Target, an HtaA domain-containing protein from Microbacterium: MSGRLVLEWGVRDTLLQYLERSADFEAQVRDGAVYRAGRGIELPLARHADGTLRATGSVVLRAHGGALTVPLVGVVLDGAALWIDDPVDGPGARMPLVTLAEPVREEAPERGGGVVRYRTALAAQADVLFMYNYVPGAPFAPLFVREEG

Starting minibinder, 90 residues: DEEEEEEEEEEEEEEEEEEEEDEDDEEYLKKKAKRLLKRIERRIKKKIKNKKKRDKYLERLKKGQTLEFLYYLIFLFRDNEELEKELEEQ

Predicted complex (target, then binder):
């Protein structure tokens, strides 16, 4: 039996650095999720019967009185994208946040598992979350799915 | 190729309009942020076809307008330029 799966993602380094300097920045974490200053988020993942990986916790990044809200809630990885619950259409609707591409498997034999790294790019539907100041397809941080020993 | 080129012409005129300063760096930045806000508002109205969803994002944009938020918009605009440079290097 492999160890637990964890999503690790830096979102975008320059954005996190900027937000971490904001006086009202908050990273609201739930149910085993972790936010690490300067590094990004960690979400425990579970394999679902439909073949997707689903987060059991959440992270909501907030600043500027809530005008910036990046809700990493209801996260699902389907191999092609990271999906979140749509913050405007409410519960039960999902939208892609970033696309995933170019998976590279790396072994971690000392830990009894491995890691898969993806390139990420902003999904077209998510550009409004950043006030259209990032273009669709813009590179975001590499995303890792790590198996913990 | 070329519908975007009309915006280039307007960009040049906007830059020259900003030449007259009275050492009001803050006023210059506020003007730039107002232009970014108007562009964001236009994009929301153009790209989001569902009226309720469009109105929600417009309301969020209006409620977030503090000086800190305006500087955030300038940061995002500049950071996107850095993203484009990264794409060309990859």
């Amino acid at each position: 039996m492999s160890g637990r799966l964890v999503l690790e993602w830096g979102v975008r380094d320059t954005l996190l650095q900027y937000l971490e300097r904001s006086a009202d920045f908050e990273a609201q974490v739930r149910d085993g999720a972790v936010y690490r200053a300067g590094r990004g988020i960690e979400l425990p993942l579970a394999r679902h019967a439909d073949g997707t990986l689903r987060a059991t916790g959440s992270v909501v990044l907030r600043a500027h009185g809530g005008a910036l809200t990046v809700p990493l809630v209801g996260v699902v990885l389907d191999g092609a994208a990271l999906w979140i619950d749509d913050p405007v259409d409410g519960p039960g609707a999902r939208m892609p946040l970033v696309t995933l591409a170019e998976p590279v498997r790396e072994e971690a034999p000392e830990r009894g598992g491995g890691v898969v790294r993806y390139r990420t790019a902003l999904a077209a539907q998510a550009d409004v979350l950043f006030m259209y100041n990032y273009v669709p397809g813009a590179p975001f941080a590499p995303l890792f799915v790590r198996e913990e020993g | 190729d070329e519908e975007e080129e009309e915006e280039e012409e307007e960009e040049e005129e906007e830059e020259e309009e900003e030449e007259e300063e009275d050492e009001d760096d803050e006023e210059y930045l506020k003007k730039k942020a107002k232009r970014l806000l108007k562009r964001i508002e236009r994009r929301i109205k153009k790209k989001i076809k569902n009226k309720k969803k469009r109105d929600k994002y417009l309301e969020r944009l209006k409620k977030g307008q503090t000086l800190e938020f305006l500087y955030y918009l300038i940061f995002l605009f500049r950071d996107n330029e850095e993203l484009e440079k990264e794409l060309e290097e990859q």

The site is made largely of loops and short helical stretches. Binder helix 1 lies against target Met131 and Tyr132. Helix 2 covers target Val88 and Val128, beside the acidic Asp86 and Asp89. Helix 3 runs from target His64 and Tyr18, past Thr14 and Leu15, to Arg12, Tyr134 and Pro139.

Every structure and outcome here reflects a computational prediction of the interface, not a lab result. Each variant is built on the template, the best design so far, and mutations always refer to the binder.

## Variant 1: positions 72 and 75

Versus the starting template, p.Tyr72Phe/p.Phe75Gly is predicted to be the weaker binder. In helix 3, Phe72 still contacts target Tyr18, His64 and Leu68, and adds Leu19. Gly75 makes a backbone hydrogen bond to target Tyr18 but lacks the ring that covered Thr14, Leu15 and Tyr18. That loss, or glycine's poor helix propensity, may be responsible.

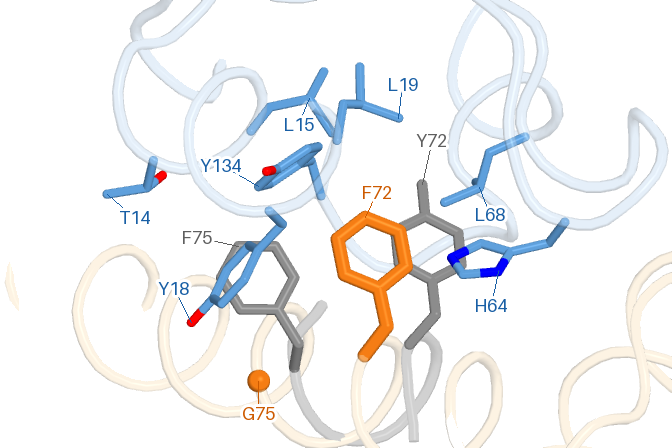
Mutations p.Tyr72Phe/p.Phe75Gly near target Leu15, Tyr18 and His64, with old side chains gray, new ones orange and target residues blue. The close-ups each come from a single predicted structure, whose polar contacts are dashed; the discussion ignores those that don't recur across predictions.

## Variant 2: positions 60 and 83

With p.Arg60Gln/p.Leu83Ile, the modelled complex seems more tightly bound. In helix 2, Arg60 only grazes the target, whereas Gln60 hydrogen-bonds to target Thr69 and the Gly66 backbone. In helix 3, Ile83 keeps leucine's contacts with target Arg12, Tyr134, Ala138 and Pro139. The new hydrogen bonds may outweigh a lost salt bridge between binder Lys47 and target Asp127. Both mutations carry forward.

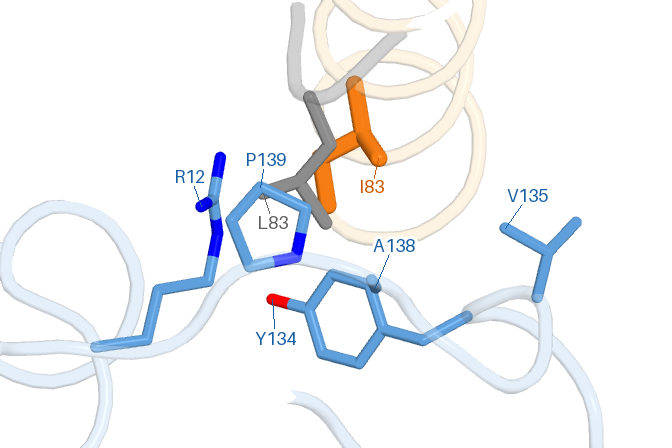
Mutation p.Leu83Ile beside target Arg12, Tyr134, Ala138 and Pro139.

## Variant 3: positions 60 and 75

The pair p.Gln60Trp/p.Phe75Gln is predicted to be strongly unfavorable for binding. Trp60 rests on target Thr69 without glutamine's hydrogen bonds, and polar Gln75 lets go of target Thr14, Leu15 and Tyr18. Helix 1 also loses contacts with target Tyr132.

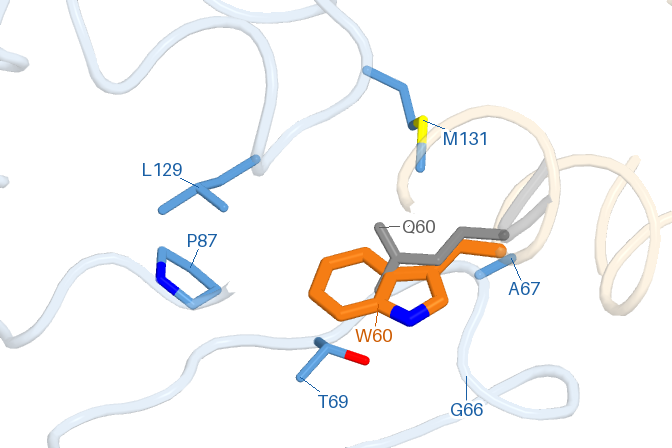
Mutation p.Gln60Trp near target Gly66, Ala67 and Thr69.

## Variant 4: positions 43 and 63

The p.Arg43Met/p.Lys63Ala variant is expected to bind more tightly than the template. In helix 1, Met43 stays against target Tyr132 but gives up arginine's hydrogen bond to its backbone. Ala63, like the lysine, only brushes target His64 and Gly65, and binder Gln60 loses its bond to target Thr69. The contacts do not explain the gain. Both mutations join the template.

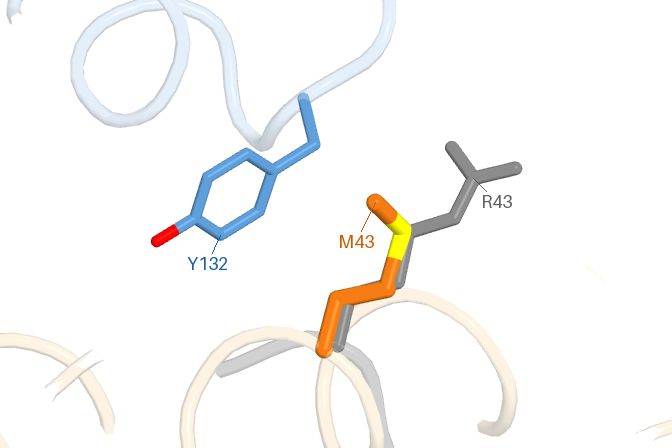
Mutation p.Arg43Met against target Tyr132.

## Variant 5: positions 40 and 72

Compared with the template, p.Ile40Gln/p.Tyr72Thr is computed to be the weaker binder. In helix 1, Gln40 remains on target Met131 and adds a hydrogen bond to Asn133. Thr72 hydrogen-bonds to target His64 and Tyr18 but lacks tyrosine's reach to Leu15, Leu68 and Met131. Both mutations shed hydrophobic surface, and either could carry the cost.

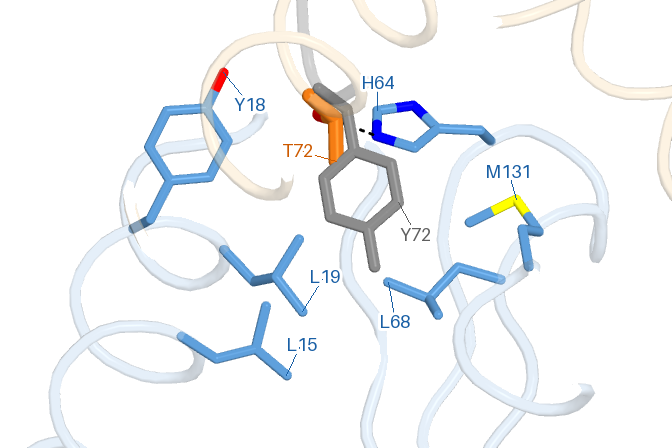
Mutation p.Tyr72Thr among target Tyr18, His64, Leu68 and Met131.

## Variant 6: positions 9 and 79

With p.Glu9Gln/p.Asp79Glu, the predicted complex looks much more loosely bound. Binder loop position 9 has no lasting target contact either way. Glu79, in helix 3, keeps the salt bridge to target Arg12 and hydrogen bonds to Thr14 and Tyr134. Its extra methylene may displace the binder, whose Ile44 and Asn80 lose packing against target Tyr132 and Tyr134, respectively.

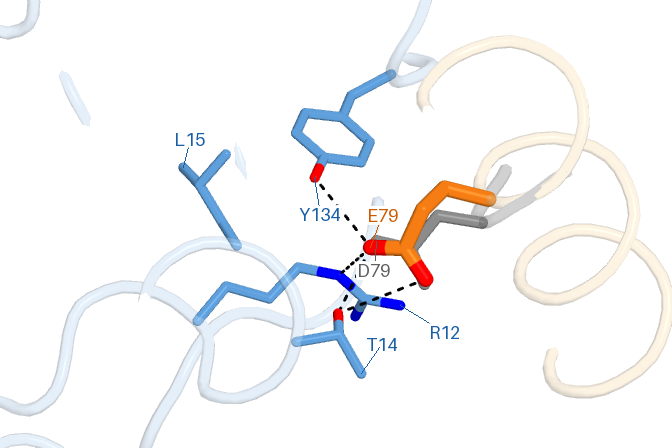
Mutation p.Asp79Glu beside target Arg12, Thr14 and Tyr134.

## Variant 7: positions 53 and 76

The combination p.Lys53Arg/p.Leu76Met is modelled as highly unfavorable for binding. In helix 2, Arg53 adds a salt bridge to target Asp89 alongside the one to Asp86. In helix 3, Met76 retains leucine's contacts with target Asn133 and Tyr134. The losses lie nearby: binder Phe69 and Tyr72 leave target Met131, and binder Asn80 leaves target Asn133, suggesting that helix 3 sits differently.

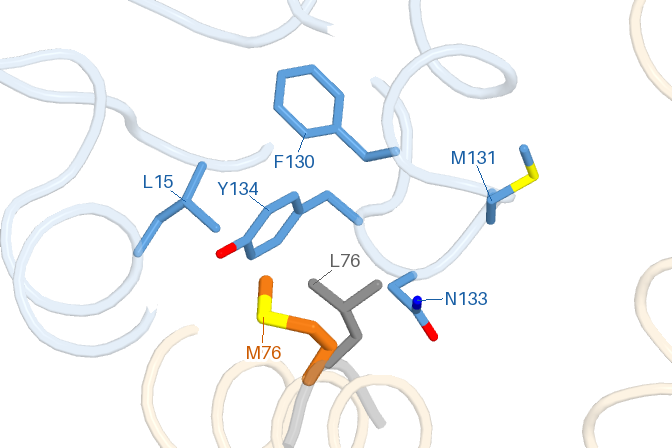
Mutation p.Leu76Met near target Met131, Asn133 and Tyr134.

## Variant 8: positions 43 and 57

The p.Met43Trp/p.Tyr57Leu variant is expected to bind far less tightly than the template. In the template, Met43 touches target Tyr132, while Tyr57 of helix 2 spans target Val88, Val128 and Leu129. The variant cannot be placed reliably on the target, so its contacts offer no explanation.

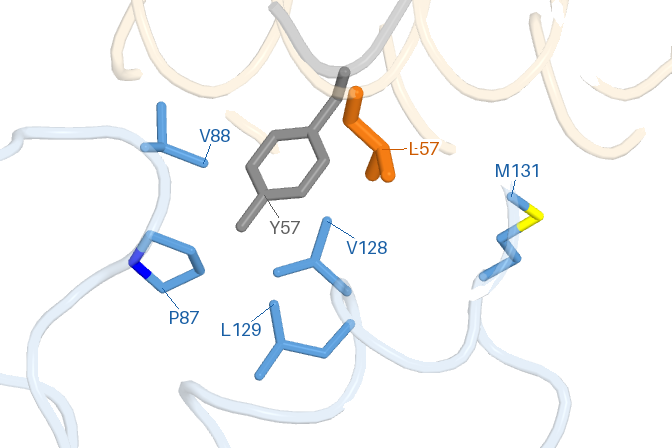
Mutation p.Tyr57Leu with target Val88, Val128 and Leu129.

## Variant 9: positions 47 and 57

Against the template, p.Lys47Ala/p.Tyr57His is predicted to be the weaker binder. Ala47 removes helix 1's salt bridge to target Asp127 and a contact with Tyr132. The smaller, more polar His57 holds target Val88 and Val128 but misses Leu129. Binder Lys53 also loses its salt bridge to target Asp86, so both charge pairing and packing may contribute.

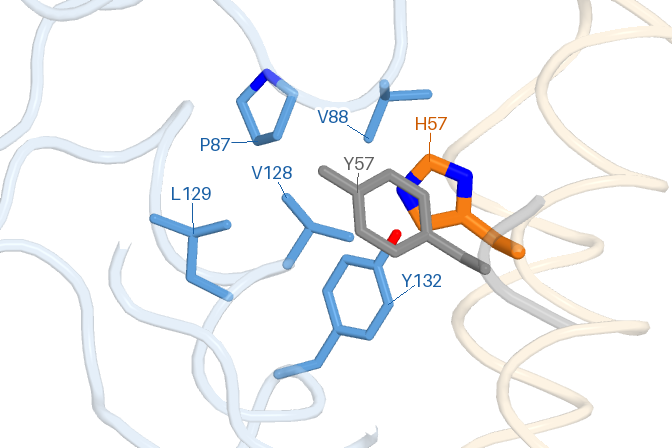
Mutation p.Tyr57His near target Val88, Val128 and Leu129.

## Variant 10: positions 43 and 57

With p.Met43Ile/p.Tyr57Val, the computed complex seems more loosely bound. Ile43 still meets target Tyr132, but Val57 reaches only target Val88 and Val128. As with histidine, the contact with target Leu129 disappears, along with the bridge from binder Lys53 to target Asp86. This patch may need tyrosine's length.

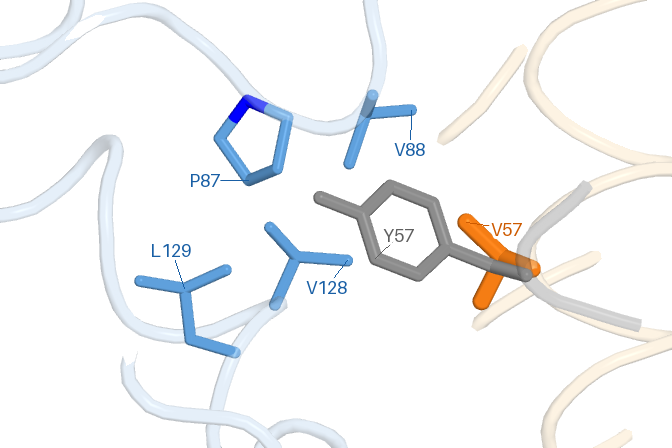
Mutation p.Tyr57Val beside target Pro87, Val88, Val128 and Leu129.

## Variant 11: positions 68 and 75

The pair p.Glu68Arg/p.Phe75Val is predicted to be very unfavorable for binding. It reverses the charge of a helix 3 residue that contacts target His64 and the Ala23 backbone, and shrinks the side chain covering target Thr14, Leu15 and Tyr18. No dependable binding arrangement emerges, so the new contacts are unknown.

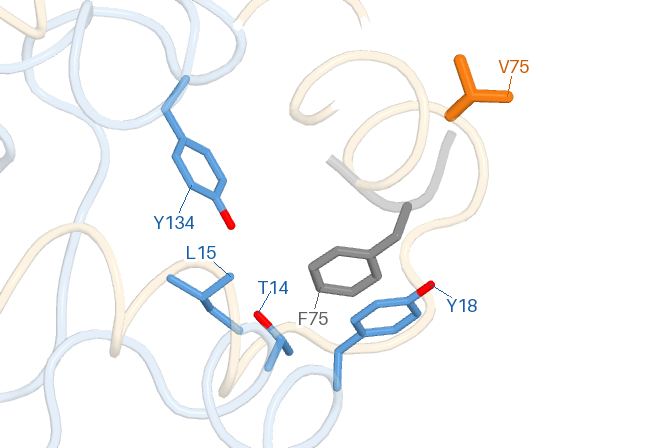
Mutation p.Phe75Val, laid onto the template's pose, near target Thr14, Leu15 and Tyr18.

## Variant 12: positions 75 and 79

The p.Phe75Ser/p.Asp79Asn variant should, by prediction, bind much less tightly than the template. Neither new residue holds a stable target contact. Serine cannot replace the ring's packing against target Thr14, Leu15 and Tyr18. Neutral asparagine forfeits the salt bridge to target Arg12, and the hydrogen bonds to Thr14 and Tyr134 go too.

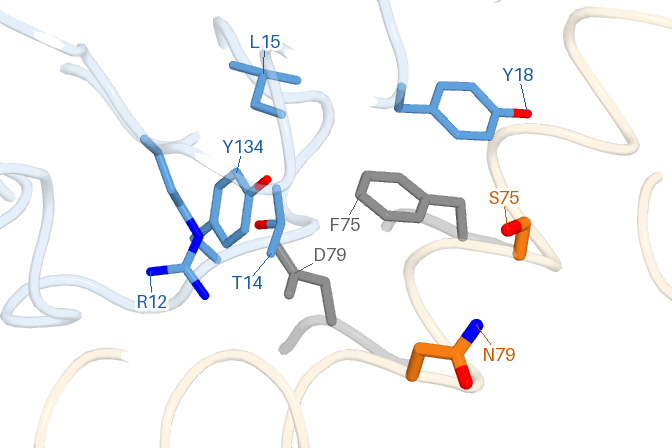
Mutations p.Phe75Ser/p.Asp79Asn with target Arg12, Thr14, Tyr18 and Tyr134.

## Variant 13: positions 43 and 73

Versus the template, p.Met43Phe/p.Leu73Thr is modelled as by far the weaker binder. Phe43 preserves the contact with target Tyr132. In helix 3, Thr73 loses leucine's packing against target Met131 and only skims Asn133. Poorer hydrophobic cover of that methionine is a plausible cause, though the bulkier binder Phe43 may share the blame.

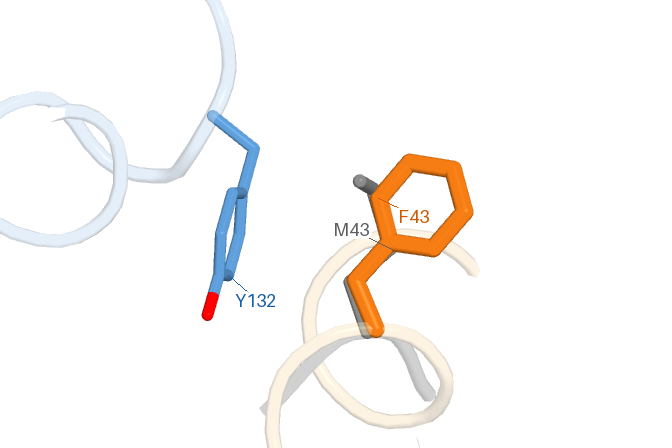
Mutation p.Met43Phe against target Tyr132.

## Variant 14: positions 48 and 76

With p.Ile48Met/p.Leu76Phe, the modelled complex appears far more loosely bound. Met48, in a binder loop, settles on target Val128, which isoleucine hardly reaches. Phe76 keeps target Asn133 and Tyr134 and adds Leu15 and Phe130, while binder Asn80 loses its hydrogen bond to the target Val135 backbone. Crowding is possible, but the contacts alone do not explain so large a drop.

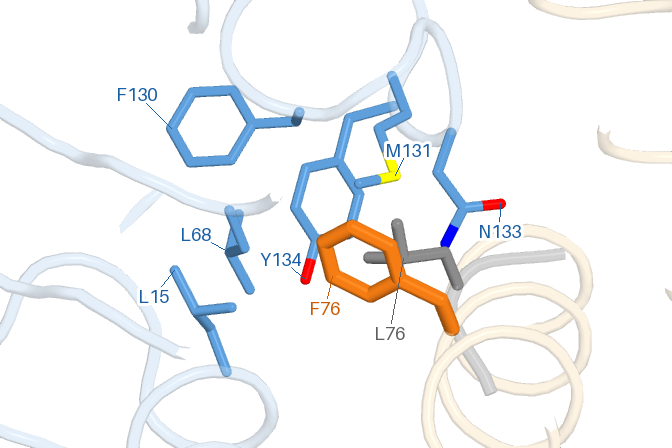
Mutation p.Leu76Phe among target Leu15, Phe130, Asn133 and Tyr134.

## Variant 15: positions 53 and 72

The combination p.Lys53Arg/p.Tyr72Thr is predicted to be favorable for binding. The broad guanidinium of Arg53 pairs with target Asp86 and Asp89, where the template's lysine engages only Asp86. Thr72 trades tyrosine's wider packing for hydrogen bonds to target Tyr18 and His64. Both mutations carry forward. Their earlier partners, p.Leu76Met and p.Ile40Gln, now look like the likelier liabilities in variants 7 and 5.

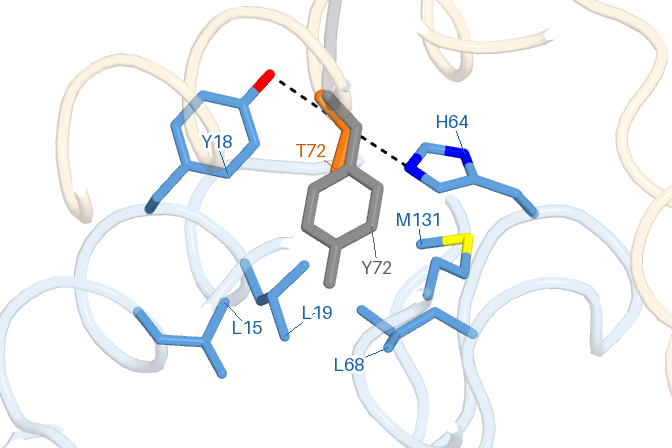
Mutation p.Tyr72Thr beside target Tyr18 and His64.

## Variant 16: positions 78 and 84

The p.Arg78Tyr/p.Glu84Ile variant is expected to bind far less tightly than the new template. Neither residue at position 78 engages the target steadily, and Ile84 drops glutamate's contact with target Val135. Binder Phe75 also slips off target Thr14 and Leu15, hinting at an indirect disturbance along helix 3, which carries both mutations.

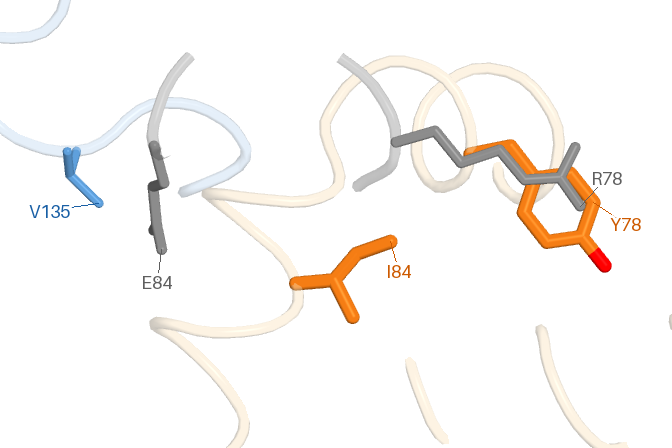
Mutations p.Arg78Tyr/p.Glu84Ile with target Val135.

## Variant 17: positions 28 and 40

Relative to the template, p.Tyr28Glu/p.Ile40Gln is computed to be a much weaker binder. Position 28 in helix 1 makes no persistent target contact before or after. Gln40 again keeps target Met131 and adds a hydrogen bond to Asn133, while binder Gln60 leaves target Ala67. These small shifts explain little; a polar amide beside methionine, or an effect on the binder's fold, may be costly.

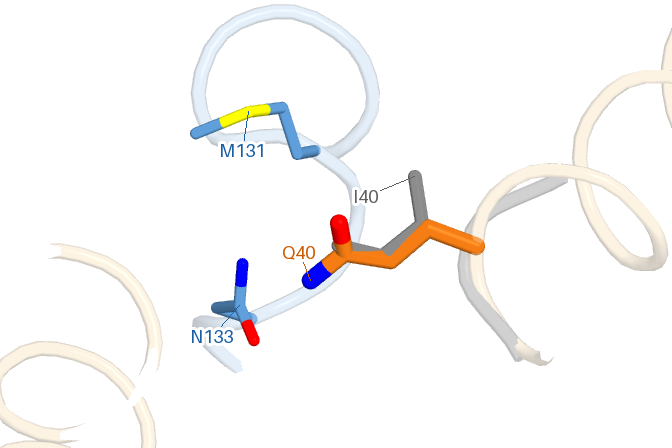
Mutation p.Ile40Gln near target Met131 and Asn133.

## Variant 18: positions 54 and 76

With p.Arg54Gln/p.Leu76Met, the predicted complex seems more loosely bound. Position 54 in helix 2 stays out of steady contact. Met76 extends beyond target Asn133 and Tyr134 to Leu15, Tyr18 and Leu68, while binder Thr72 loses its hydrogen bonds to target Tyr18. As in variant 7, methionine may unsettle its neighbors.

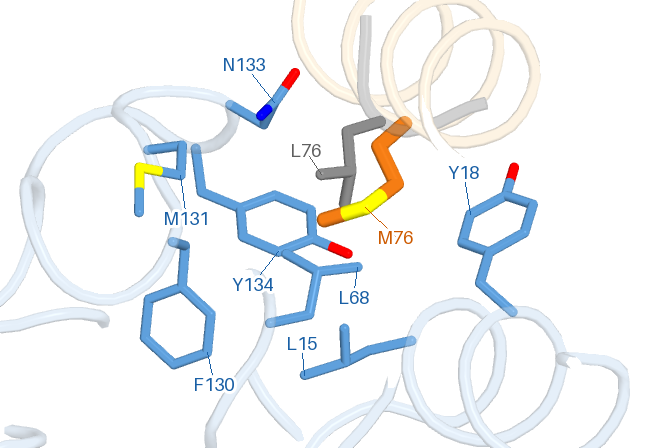
Mutation p.Leu76Met among target Leu15, Tyr18, Leu68 and Tyr134.

## The resulting design and the target's preferences

The best design is variant 15, p.Arg43Met/p.Lys53Arg/p.Arg60Gln/p.Lys63Ala/p.Tyr72Thr/p.Leu83Ile, which is predicted to bind far better than the start.

Its sequence: DEEEEEEEEEEEEEEEEEEEEDEDDEEYLKKKAKRLLKRIERMIKKKIKNKKRRDKYLEQLKAGQTLEFLYTLIFLFRDNEEIEKELEEQ

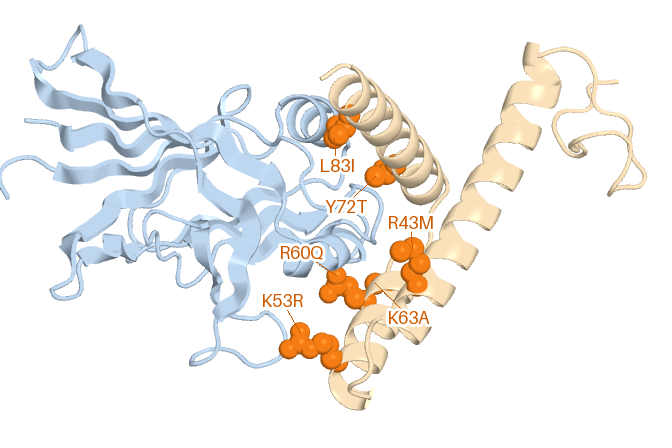
The whole final complex, with the target pale blue, the binder pale orange and side chains that differ from the start as orange spheres.

Because mutations come in pairs, preferences at single positions are inferences. On binder helix 3, the predictions favor aromatic Phe75 over target Thr14, Leu15 and Tyr18, and short, acidic Asp79 at target Arg12, Thr14 and Tyr134. They also favor aliphatic residues nearby: Leu73 on target Met131, Leu76 on target Asn133 and Tyr134, and Ile83 by target Pro139. Small, hydrogen-bonding Thr72 suits target Tyr18 and His64, at least alongside binder Arg53.

On helix 2, the predictions favor Arg53 across target Asp86 and Asp89, Tyr57 reaching from target Val88 to Leu129, and neutral Gln60 by target Gly66. On helix 1, they favor hydrophobic Ile40 and Met43 against target Met131 and Tyr132, with Lys47 paired to target Asp127.

In the binder, they argue against small or polar residues at 75, shorter ones at 57, methionine or phenylalanine at 76, glutamine at 40, and lengthening or neutralizing Asp79. Added contacts at one position are no sure gain, especially when neighboring residues lose theirs.